The target is a transcription elongation factor GreA/GreB C-terminal domain-containing protein from Bacteria; Gre factors help stalled RNA polymerase resume transcription.

Target sequence: MSRAFTKEDGDPDDDGLPERPVPLGPNPVTESGLAALKAKVETLKAELKDPARGKRAVERDLRYFEVRLKTAELTLPGEPGVVRFGSTVELAGPEGARRVRIVGHDEADAEAGLLSWTSPLADALLGKSAGAEVRLGPSRLKVLSVSGA

The binder is a minibinder of 69 residues, built from short helices joined by loops.

Starting binder sequence: QRLLTEEEFDPDYARVEFHNVLGSPNPAAARRRLREAMARQGVSAELFERALRELVRRAPELYPGFEDQ

In silico complex, binder last:
């Protein structure tokens, strides 16, 4: 094979689909987050055998999650009382109390109460204790309690 | 670069990315930056807006200021 590659022609296997960016910095995960990353990698590997979404899209996602799994650092919650990674935080807002858990980037799920440690809201909560207030848009939320796990 | 089809789009991608900007002091700017980042990943304007509308519909109190764009 003597054909030279150029950018304008691309590799025959390149469909122009950009890579998913990998978050910079540490990759802390909860126990369930680690299990979910493992499951996601296995699901994507199985999907490659018959990829309804297209092989390139599945391969792109697999590359992302393999890196996330490789860099995952299982991080257990610290002592109750101060918001840290893995803490469960009860927040009072105008629509009542809400419980969130500080979790890894890929674990984020608003409906499940899973708040990514890298989000601006989590950044505001980290290091706080009961009595502290944080903002969510026009609302003020008060930390009612902080527990481990 | 080409756009993702709806079938190629990982349904969790939008959820994770929108939630990771939760609590931004400037939701309009956060939405705009997220739109731009997702566009670079092949997410069409239509897919972006549909995913955002669904998230806001399910939990409007979590995304103040996001539906105004």
């Amino acid at each position: 094979m003597s054909r030279a590659f150029t950018k304008e022609d691309g590799d025959p296997d390149d469909d122009g689909l950009p890579e998913r960016p990998v978050p910079l910095g540490p990759n802390p995960v909860t126990e369930s987050g680690l299990a979910a990353l493992k499951a996601k990698v296995e699901t994507l590997k199985a999907e490659l055998k018959d990829p309804a979404r297209g092989k390139r899209a599945v391969e792109r996602d697999l590359r992302y999650f393999e890196v996330r799994l490789k860099t995952a650092e299982l991080t257990l919650p610290g002592e109750p009382g101060v918001v840290r990674f893995g803490s469960t935080v009860e927040l009072a807002g105008p629509e009542g109390a809400r419980r969130v858990r500080i979790v890894g980037h890929d674990e984020a799920d608003a409906e499940a109460g899973l708040l990514s440690w890298t989000s601006p809201l989590a950044d505001a909560l980290l290091g706080k204790s009961a009595g502290a207030e944080v903002r969510l848009g026009p609302s003020r939320l008060k930390v009612l309690s902080v527990s481990g796990a | 670069q080409r756009l993702l089809t709806e079938e190629e789009f990982d349904p969790d991608y939008a959820r994770v990315e929108f939630h990771n900007v939760l609590g931004s002091p400037n939701p309009a700017a956060a939405r705009r930056r997220l739109r731009e980042a997702m566009a670079r990943q092949g997410v069409s304007a239509e897919l972006f807006e549909r995913a955002l509308r669904e998230l806001v519909r399910r939990a409007p109190e979590l995304y103040p200021g996001f539906e105004d764009q």

Every structure and every binding effect described here is computed, not measured, so whether any of these designs really binds is unknown.

In the modelled complex, the binder's N-terminal loop runs along a charged edge of the target. There Arg2 pairs with the target's Asp15, Leu4 rests on Leu17 and Arg60, Glu8 sits against Ala57, and Asp10 forms salt bridges with Arg20 and Lys40. The binder's first helix crosses the middle of the site. Its Tyr13 covers the target's Arg20, His19 lies among Ala108, Ala110 and Leu115, and the Asn20 side chain hydrogen-bonds to His105, Ser116 and Thr118. Further along, the binder's Leu22 meets Leu121 and Leu136, Arg58 forms a salt bridge with Glu111, and Leu62 touches Arg98 and Ala110.

Each design below changes one or two binder residues in the running best, which is replaced only when a design is predicted to bind more tightly.

**Design 1: Gln1 and Glu8**

This design puts leucine in place of Gln1 and histidine in place of Glu8, both in the N-terminal loop. Swapping in the pair is predicted to leave the binder a much weaker binder of the target, and the running best stays as it is. Gln1 only grazes the target's Gly16 and Pro18. Glu8 does more, lying against Ala57 while its backbone hydrogen-bonds to Arg53. With both mutations the model finds no placement it can trust, so there are no new contacts to read. One plausible inference is that histidine gives up a negative charge that suits the neighborhood of the basic Arg53, but the pair does not show which mutation does the harm.

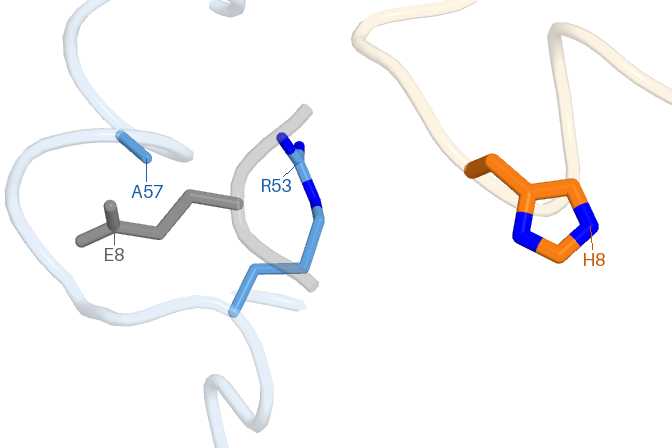
Histidine in place of Glu8 (orange, with the old side chain in gray), laid onto the earlier design's pose beside the target's Arg53 and Ala57 (blue). These views use one predicted model apiece and draw its polar contacts as dashes; the text follows the consensus of the predictions, so the two can differ.

**Design 2: Tyr13 and His19**

Here tryptophan takes the place of Tyr13 and lysine the place of His19, both on the first helix. With the running best as the reference, the double mutant is predicted to be far worse and is set aside. Before the change, Tyr13 covers the target's Arg20, while His19 packs against Ala108, Ala110 and Leu115 and its side chain hydrogen-bonds to the backbone of Leu114. Afterward the binder has no dependable modelled position on the target. The contacts do not explain why, and the two mutations cannot be told apart here.

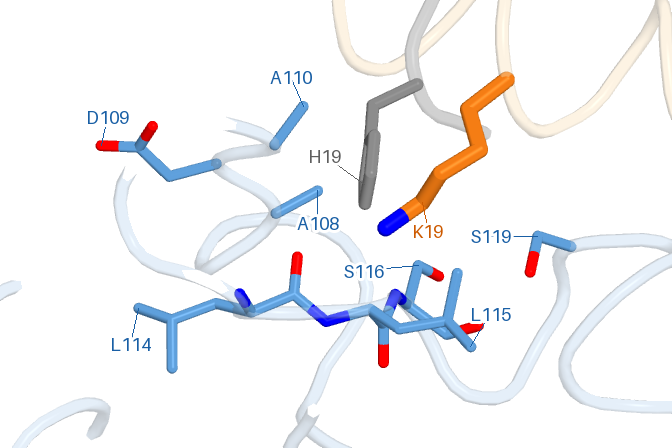
Lysine in place of His19, laid onto the earlier design's pose near the target's Ala108, Asp109, Ala110, Leu114, Leu115, Ser116 and Ser119.

**Design 3: His19**

A single mutation places glutamate at His19. This variant is predicted to bind the target more tightly than the running best, and it becomes the new running best. The glutamate side chain gives up Leu115 and the hydrogen bond to the backbone of Leu114, but gains hydrogen bonds to the backbone of both Asp109 and Ala110 while still packing on Ala108 and Ala110. It also sits near the like charge of Asp109, normally a cost. The likely reason for the gain is that the new hydrogen bonds outweigh that repulsion. Elsewhere, Val16 loses its packing on Asp106 and Arg58 its packing on Glu111.

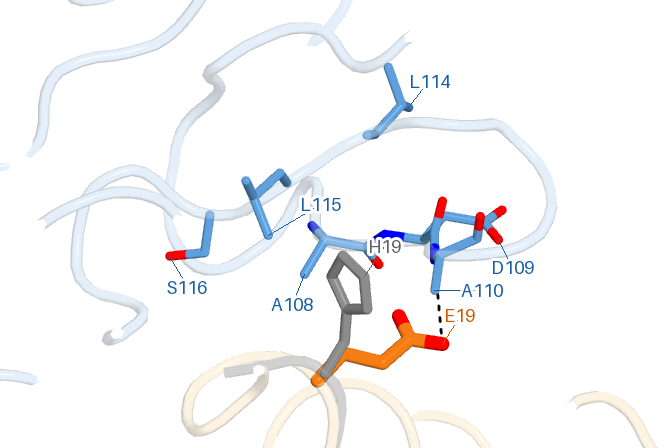
Glutamate in place of His19, with the target's Ala108, Asp109, Ala110, Leu114, Leu115 and Ser116.

**Design 4: Glu17 and Gly23**

Isoleucine replaces Glu17 on the first helix, and alanine replaces Gly23 in the loop that follows. Together these mutations are predicted to weaken affinity for the target severely, so neither is kept. In the running best, the Glu17 side chain hydrogen-bonds to the target's His105, and Gly23 passes lightly over Pro120, Leu121 and Leu136. The altered binder cannot be placed with confidence. Isoleucine has no polar group with which to replace the bond to His105, which may contribute, but alanine at position 23 could equally be at fault.

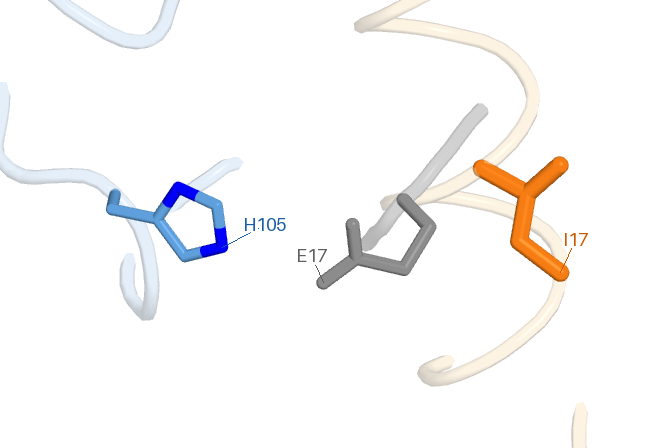
Isoleucine in place of Glu17, laid onto the earlier design's pose beside the target's His105.

**Design 5: Val16**

Threonine stands in place of Val16, on the first helix. Against the target, this variant is predicted to perform on par with the running best, which is left unchanged. Both side chains pack on His105. Valine and threonine are close in size, which probably explains why the exchange matters so little. The one recorded loss is at a distance, where the binder's Leu4 no longer packs on Arg60.

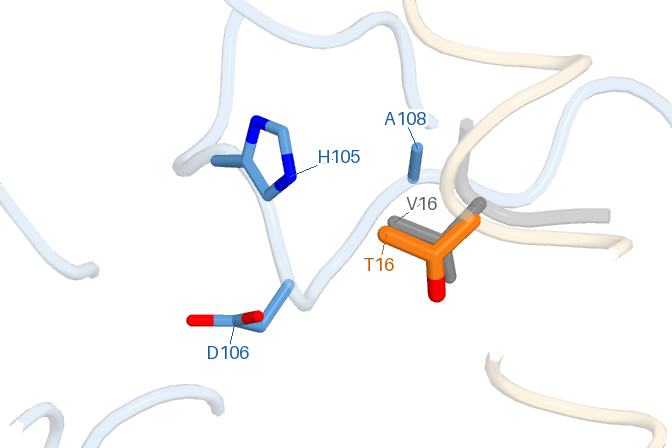
Threonine in place of Val16, with the target's His105, Asp106 and Ala108.

**Design 6: Glu19**

Methionine now replaces Glu19, the residue introduced by the third design. Swapping it in is predicted to leave the binder a weaker binder of the target, so glutamate stays. Methionine still packs on Ala108, Asp109 and Ala110, and even adds Leu115. It also removes the like charge facing Asp109. What it cannot do is make the side-chain hydrogen bonds to the backbone of Asp109 and Ala110, and their loss is the likeliest reason for the decline. Asn20 loses its bond to the backbone of His105 as well, while Arg15, Val16 and Arg58 each gain some packing.

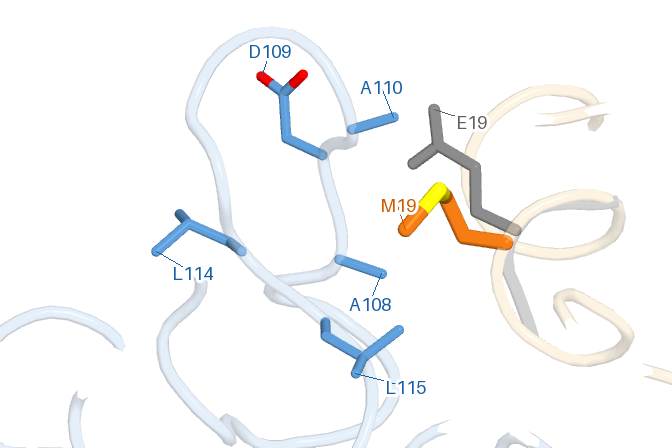
Methionine in place of Glu19, with the target's Ala108, Asp109, Ala110, Leu114 and Leu115.

**Design 7: Leu22**

Serine takes the place of Leu22, in the loop after the first helix. Compared with the running best, the mutant is predicted to be far worse, and it is dropped. The bond between the backbone of residue 22 and that of the target's Leu121 survives, but the packing on Leu115 disappears. Serine is small and polar, so it probably leaves this greasy patch poorly covered. New packing by Gln41 on Pro18 and by Arg58 on Glu111 does not make up for it, and Leu4 loses Arg60.

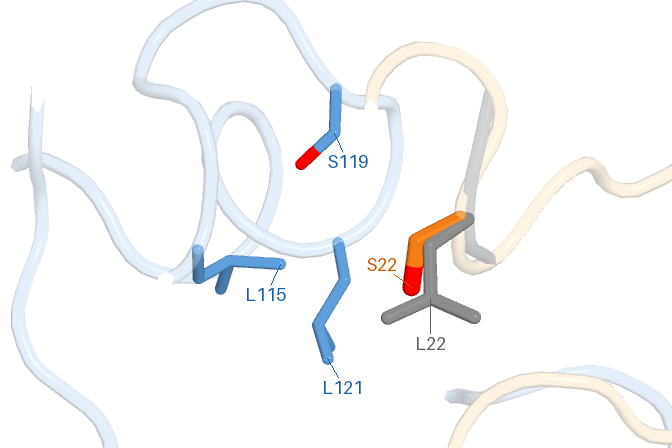
Serine in place of Leu22, with the target's Leu115, Ser119 and Leu121.

**Design 8: Arg40 and Val56**

This design combines asparagine in place of Arg40, on the second helix, with leucine in place of Val56, on the third. The double variant is predicted to bind the target more tightly than the running best, and both mutations are carried forward. Neither position offers an obvious cause. Residue 40 only brushes Pro18 before and after, and residue 56 has no steady contact with the target in either form. Elsewhere Leu22 gains packing on Leu121 and Arg58 on Glu111, while Leu4 loses Arg60. The contacts do not settle where the gain comes from, nor which mutation brings it.

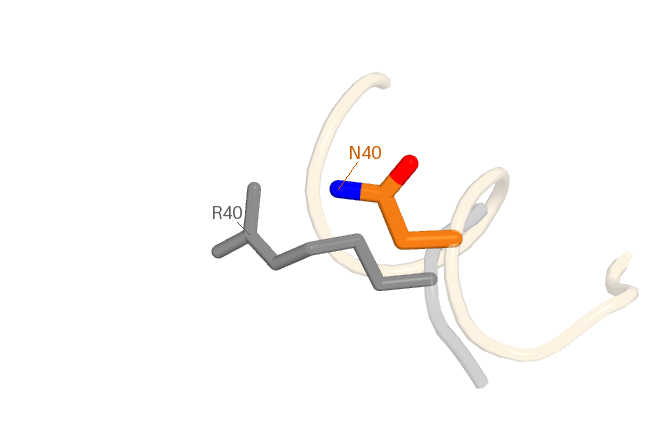
Asparagine in place of Arg40, with no target residue close enough to be drawn.

**Design 9: Leu62**

Tryptophan replaces Leu62, in a loop near the binder's C-terminus. The mutation is predicted to improve affinity for the target, and this design becomes the running best. Leucine packs only on Ala110. Tryptophan reaches across Arg98, Val100, Ala110, Leu121 and Leu136, and its side chain also hydrogen-bonds to the backbone of Ala110. A broad aromatic side chain suits a largely nonpolar surface, which is the probable source of the gain. There are costs: Glu19 loses its hydrogen bond to the backbone of Asp109, and the binder's Glu61 loses its salt bridge with Arg98. Leu22, meanwhile, regains Leu115.

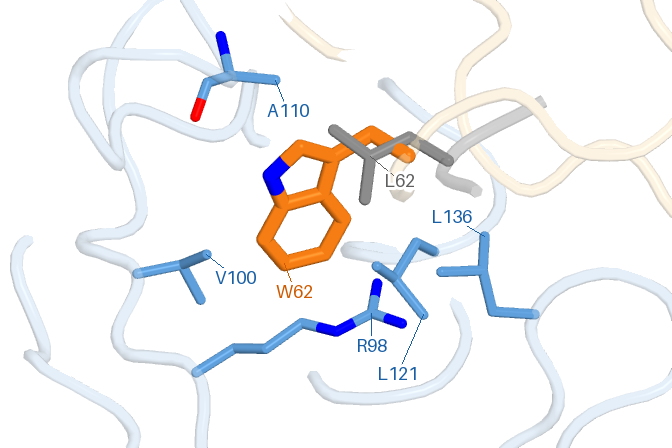
Tryptophan in place of Leu62, with the target's Arg98, Val100, Ala110, Leu121 and Leu136.

**Design 10: Glu8**

Valine alone takes the place of Glu8, in the N-terminal loop. Against the target, this variant is predicted to perform much worse than the running best, which therefore stands. Glu8 packs on Ala57 in the running best, whereas the valine version has no reliable modelled pose. Contact with an alanine might seem to invite a nonpolar side chain. The inference is that the negative charge matters here, close to the basic Arg53, and valine lacks it.

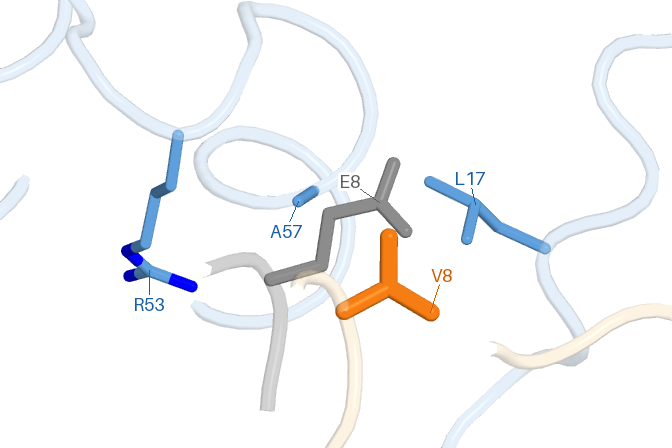
Valine in place of Glu8, with the target's Leu17, Arg53 and Ala57.

**Design 11: Arg2 and Asn20**

Valine replaces Arg2 in the N-terminal loop, and leucine replaces Asn20 on the first helix. Swapping in both is predicted to leave the binder a much weaker binder of the target, and neither is kept. Arg2 gives up its salt bridge with Asp15 and its side-chain hydrogen bond to that residue's backbone, leaving valine to pack on Asp15, Gly16 and Leu17. Asn20 gives up its hydrogen bonds to His105, Ser116 and Thr118, leaving leucine with only packing on His105. The salt bridge from Asp10 to Arg20 goes too. Nonpolar side chains probably cannot repay these polar losses, though the share due to each mutation is unknown.

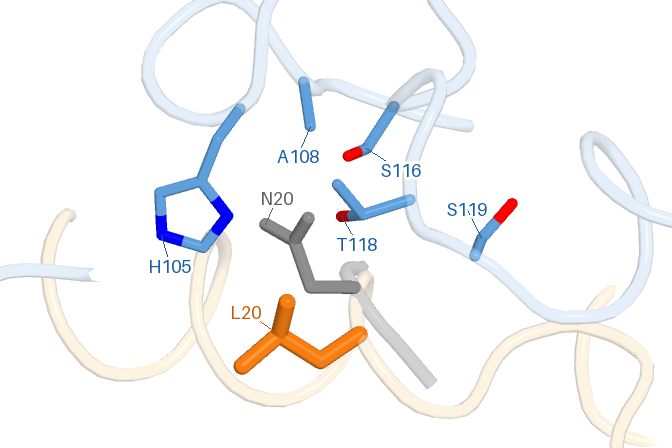
Leucine in place of Asn20, with the target's His105, Ala108, Ser116, Thr118 and Ser119.

**Design 12: Leu4 and Asn20**

Lysine replaces Leu4 and glutamate replaces Asn20. Measured against the running best, this pair is predicted to be far worse, and it is discarded. Leu4 packs on the target's Leu17, and Asn20 holds its network around His105, Ser116 and Thr118. No trustworthy pose remains with the two mutations in place. Each puts a charge where a neutral side chain had fitted, which may be the trouble, but the effects cannot be separated.

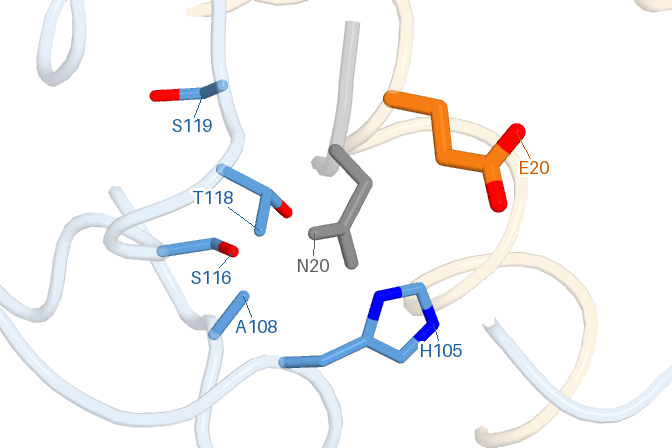
Glutamate in place of Asn20, laid onto the earlier design's pose near the target's His105, Ala108, Ser116, Thr118 and Ser119.

**Design 13: Asn20**

Proline takes the place of Asn20, this time with no other change. The proline variant is predicted to bind the target far less tightly than the running best, so asparagine remains. Asn20 hydrogen-bonds through its side chain to His105, Ser116 and Thr118, as well as to the backbone of His105. Proline's side chain can make none of these bonds, a likely reason for the failure, and the model offers no firm placement for the mutant.

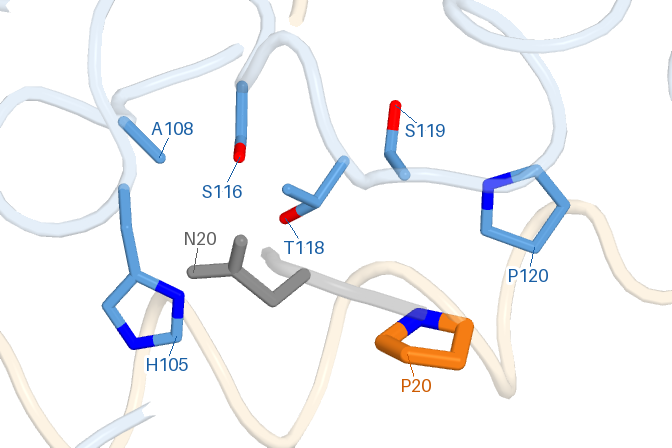
Proline in place of Asn20, laid onto the earlier design's pose near the target's His105, Ala108, Ser116, Thr118, Ser119 and Pro120.

**Design 14: Val21**

Serine replaces Val21, at the end of the first helix. The mutation is predicted to leave affinity for the target about as it is, and the running best does not change. Valine only skims Pro120, and serine does the same. With so little contact at stake, the change in polarity probably has little to act on.

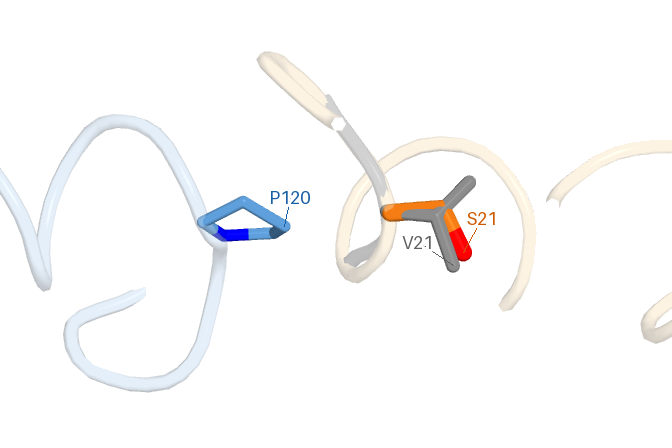
Serine in place of Val21, with the target's Pro120.

**Design 15: Gly23 and Arg58**

Valine replaces Gly23, and histidine replaces Arg58 on the third helix. Against the target, the double mutant is predicted to perform much worse than the running best, and it goes no further. Arg58 packs on Glu111 and forms a salt bridge with it; Gly23 lies lightly against Pro120, Leu121 and Leu136. The mutant cannot be positioned with any confidence. Histidine is shorter than arginine and often uncharged, so it may serve Glu111 poorly, but the bulkier residue at position 23 is also a suspect.

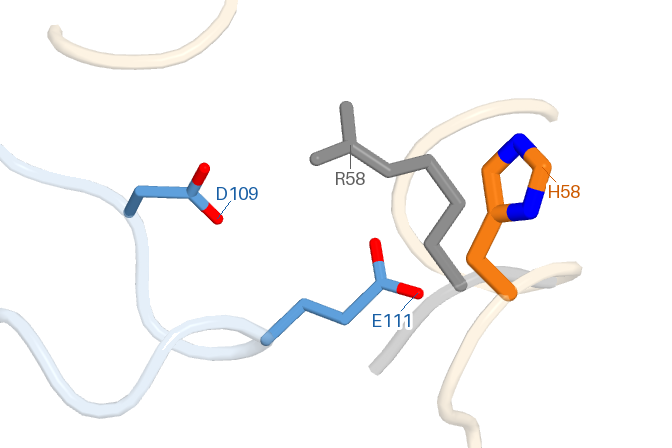
Histidine in place of Arg58, laid onto the earlier design's pose beside the target's Asp109 and Glu111.

**Design 16: Leu22**

Methionine takes the place of Leu22. Swapping it in is predicted to leave the binder a weaker binder of the target, so leucine is retained. On paper, methionine looks well placed: it keeps Leu115, Leu121 and the backbone bond to Leu121, and it adds Ala110. However, Trp62 loses its side-chain hydrogen bond to the backbone of Ala110. That loss may account for the decline, and it shows that an added contact can come at a neighbor's expense.

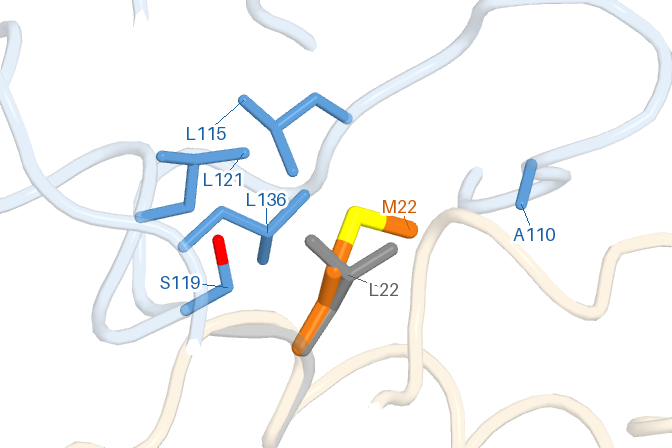
Methionine in place of Leu22, with the target's Ala110, Leu115, Ser119, Leu121 and Leu136.

**Design 17: Glu8 and Arg58**

Isoleucine replaces Glu8, and glutamine replaces Arg58. With the running best as the reference, the pair is predicted to be far worse and is rejected. Glu8 packs on Ala57, while Arg58 holds its salt bridge with Glu111. The model gives the mutant no credible pose. Both mutations remove a charge that has an opposite charge nearby on the target, a plausible cause, although the blame cannot be divided between them.

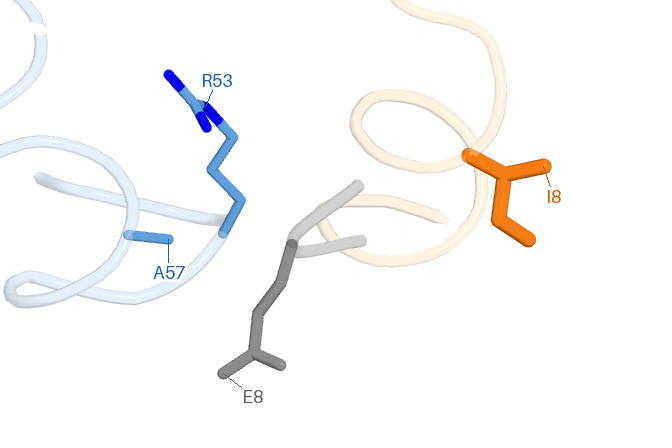
Isoleucine in place of Glu8, laid onto the earlier design's pose beside the target's Arg53 and Ala57.

**Design 18: Tyr13**

Tryptophan replaces Tyr13, now without a second mutation. This variant is predicted to bind the target about as tightly as the running best, which is kept. Tyrosine and tryptophan both pack on the target's Arg20, and a flat aromatic ring of either kind probably suits that side chain. The result also makes lysine at position 19 the likelier culprit in the second design, though the rest of the binder has changed since then.

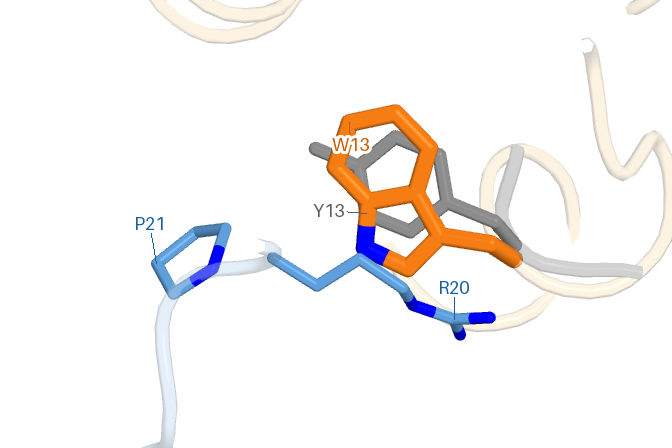
Tryptophan in place of Tyr13, with the target's Arg20 and Pro21.

**The final design and what the target wants**

The overall best is the ninth design. It carries glutamate in place of His19, asparagine in place of Arg40, leucine in place of Val56 and tryptophan in place of Leu62, and it is predicted to bind far more tightly than the starting design.

Final binder sequence: QRLLTEEEFDPDYARVEFENVLGSPNPAAARRRLREAMANQGVSAELFERALRELLRRAPEWYPGFEDQ

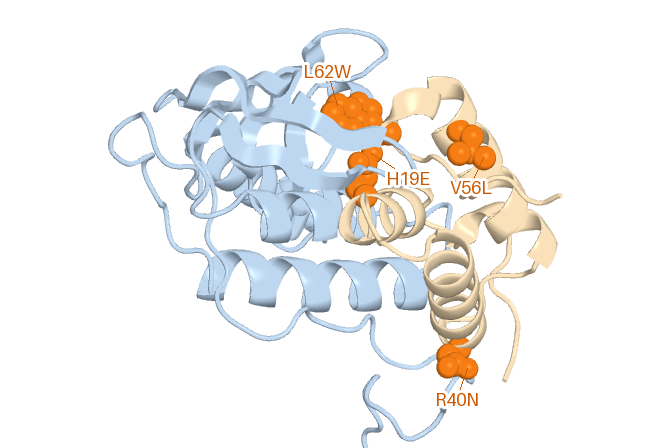
The whole final complex, with the target in pale blue, the binder in pale orange, and the side chains that differ from the start as orange spheres.

The predictions favor a binder that matches this target's polar and greasy patches separately. At position 19, they favor a side chain that can hydrogen-bond to the backbone around Asp109 and Ala110: glutamate outdoes both histidine and methionine. At position 20, asparagine is the side chain to keep. Proline fails there alone, and leucine and glutamate fail in company with other mutations.

The greasy patch formed by Val100, Ala110, Leu115, Leu121 and Leu136 calls for nonpolar side chains of the right shape. Tryptophan at position 62 covers much of it, and leucine at position 22 is preferred to methionine and strongly preferred to serine.

Charge matters at the edges. Glutamate at position 8 is best left alone, since valine fails there by itself. Arginine at position 58, facing Glu111, also looks worth keeping, as do Glu17 and Gly23, but these three were changed only in pairs, so the evidence is weaker. The same doubt covers Arg2 and Leu4. Positions 13, 16 and 21 tolerate the similar or lightly placed substitutions tried there, while the benefit from positions 40 and 56 remains unexplained.

What the predictions warn against is trading a hydrogen bond or salt bridge for simple nonpolar contact, and judging a mutation by the number of residues it touches. Methionine gains a neighbor at both position 19 and position 22, and is predicted to be worse each time.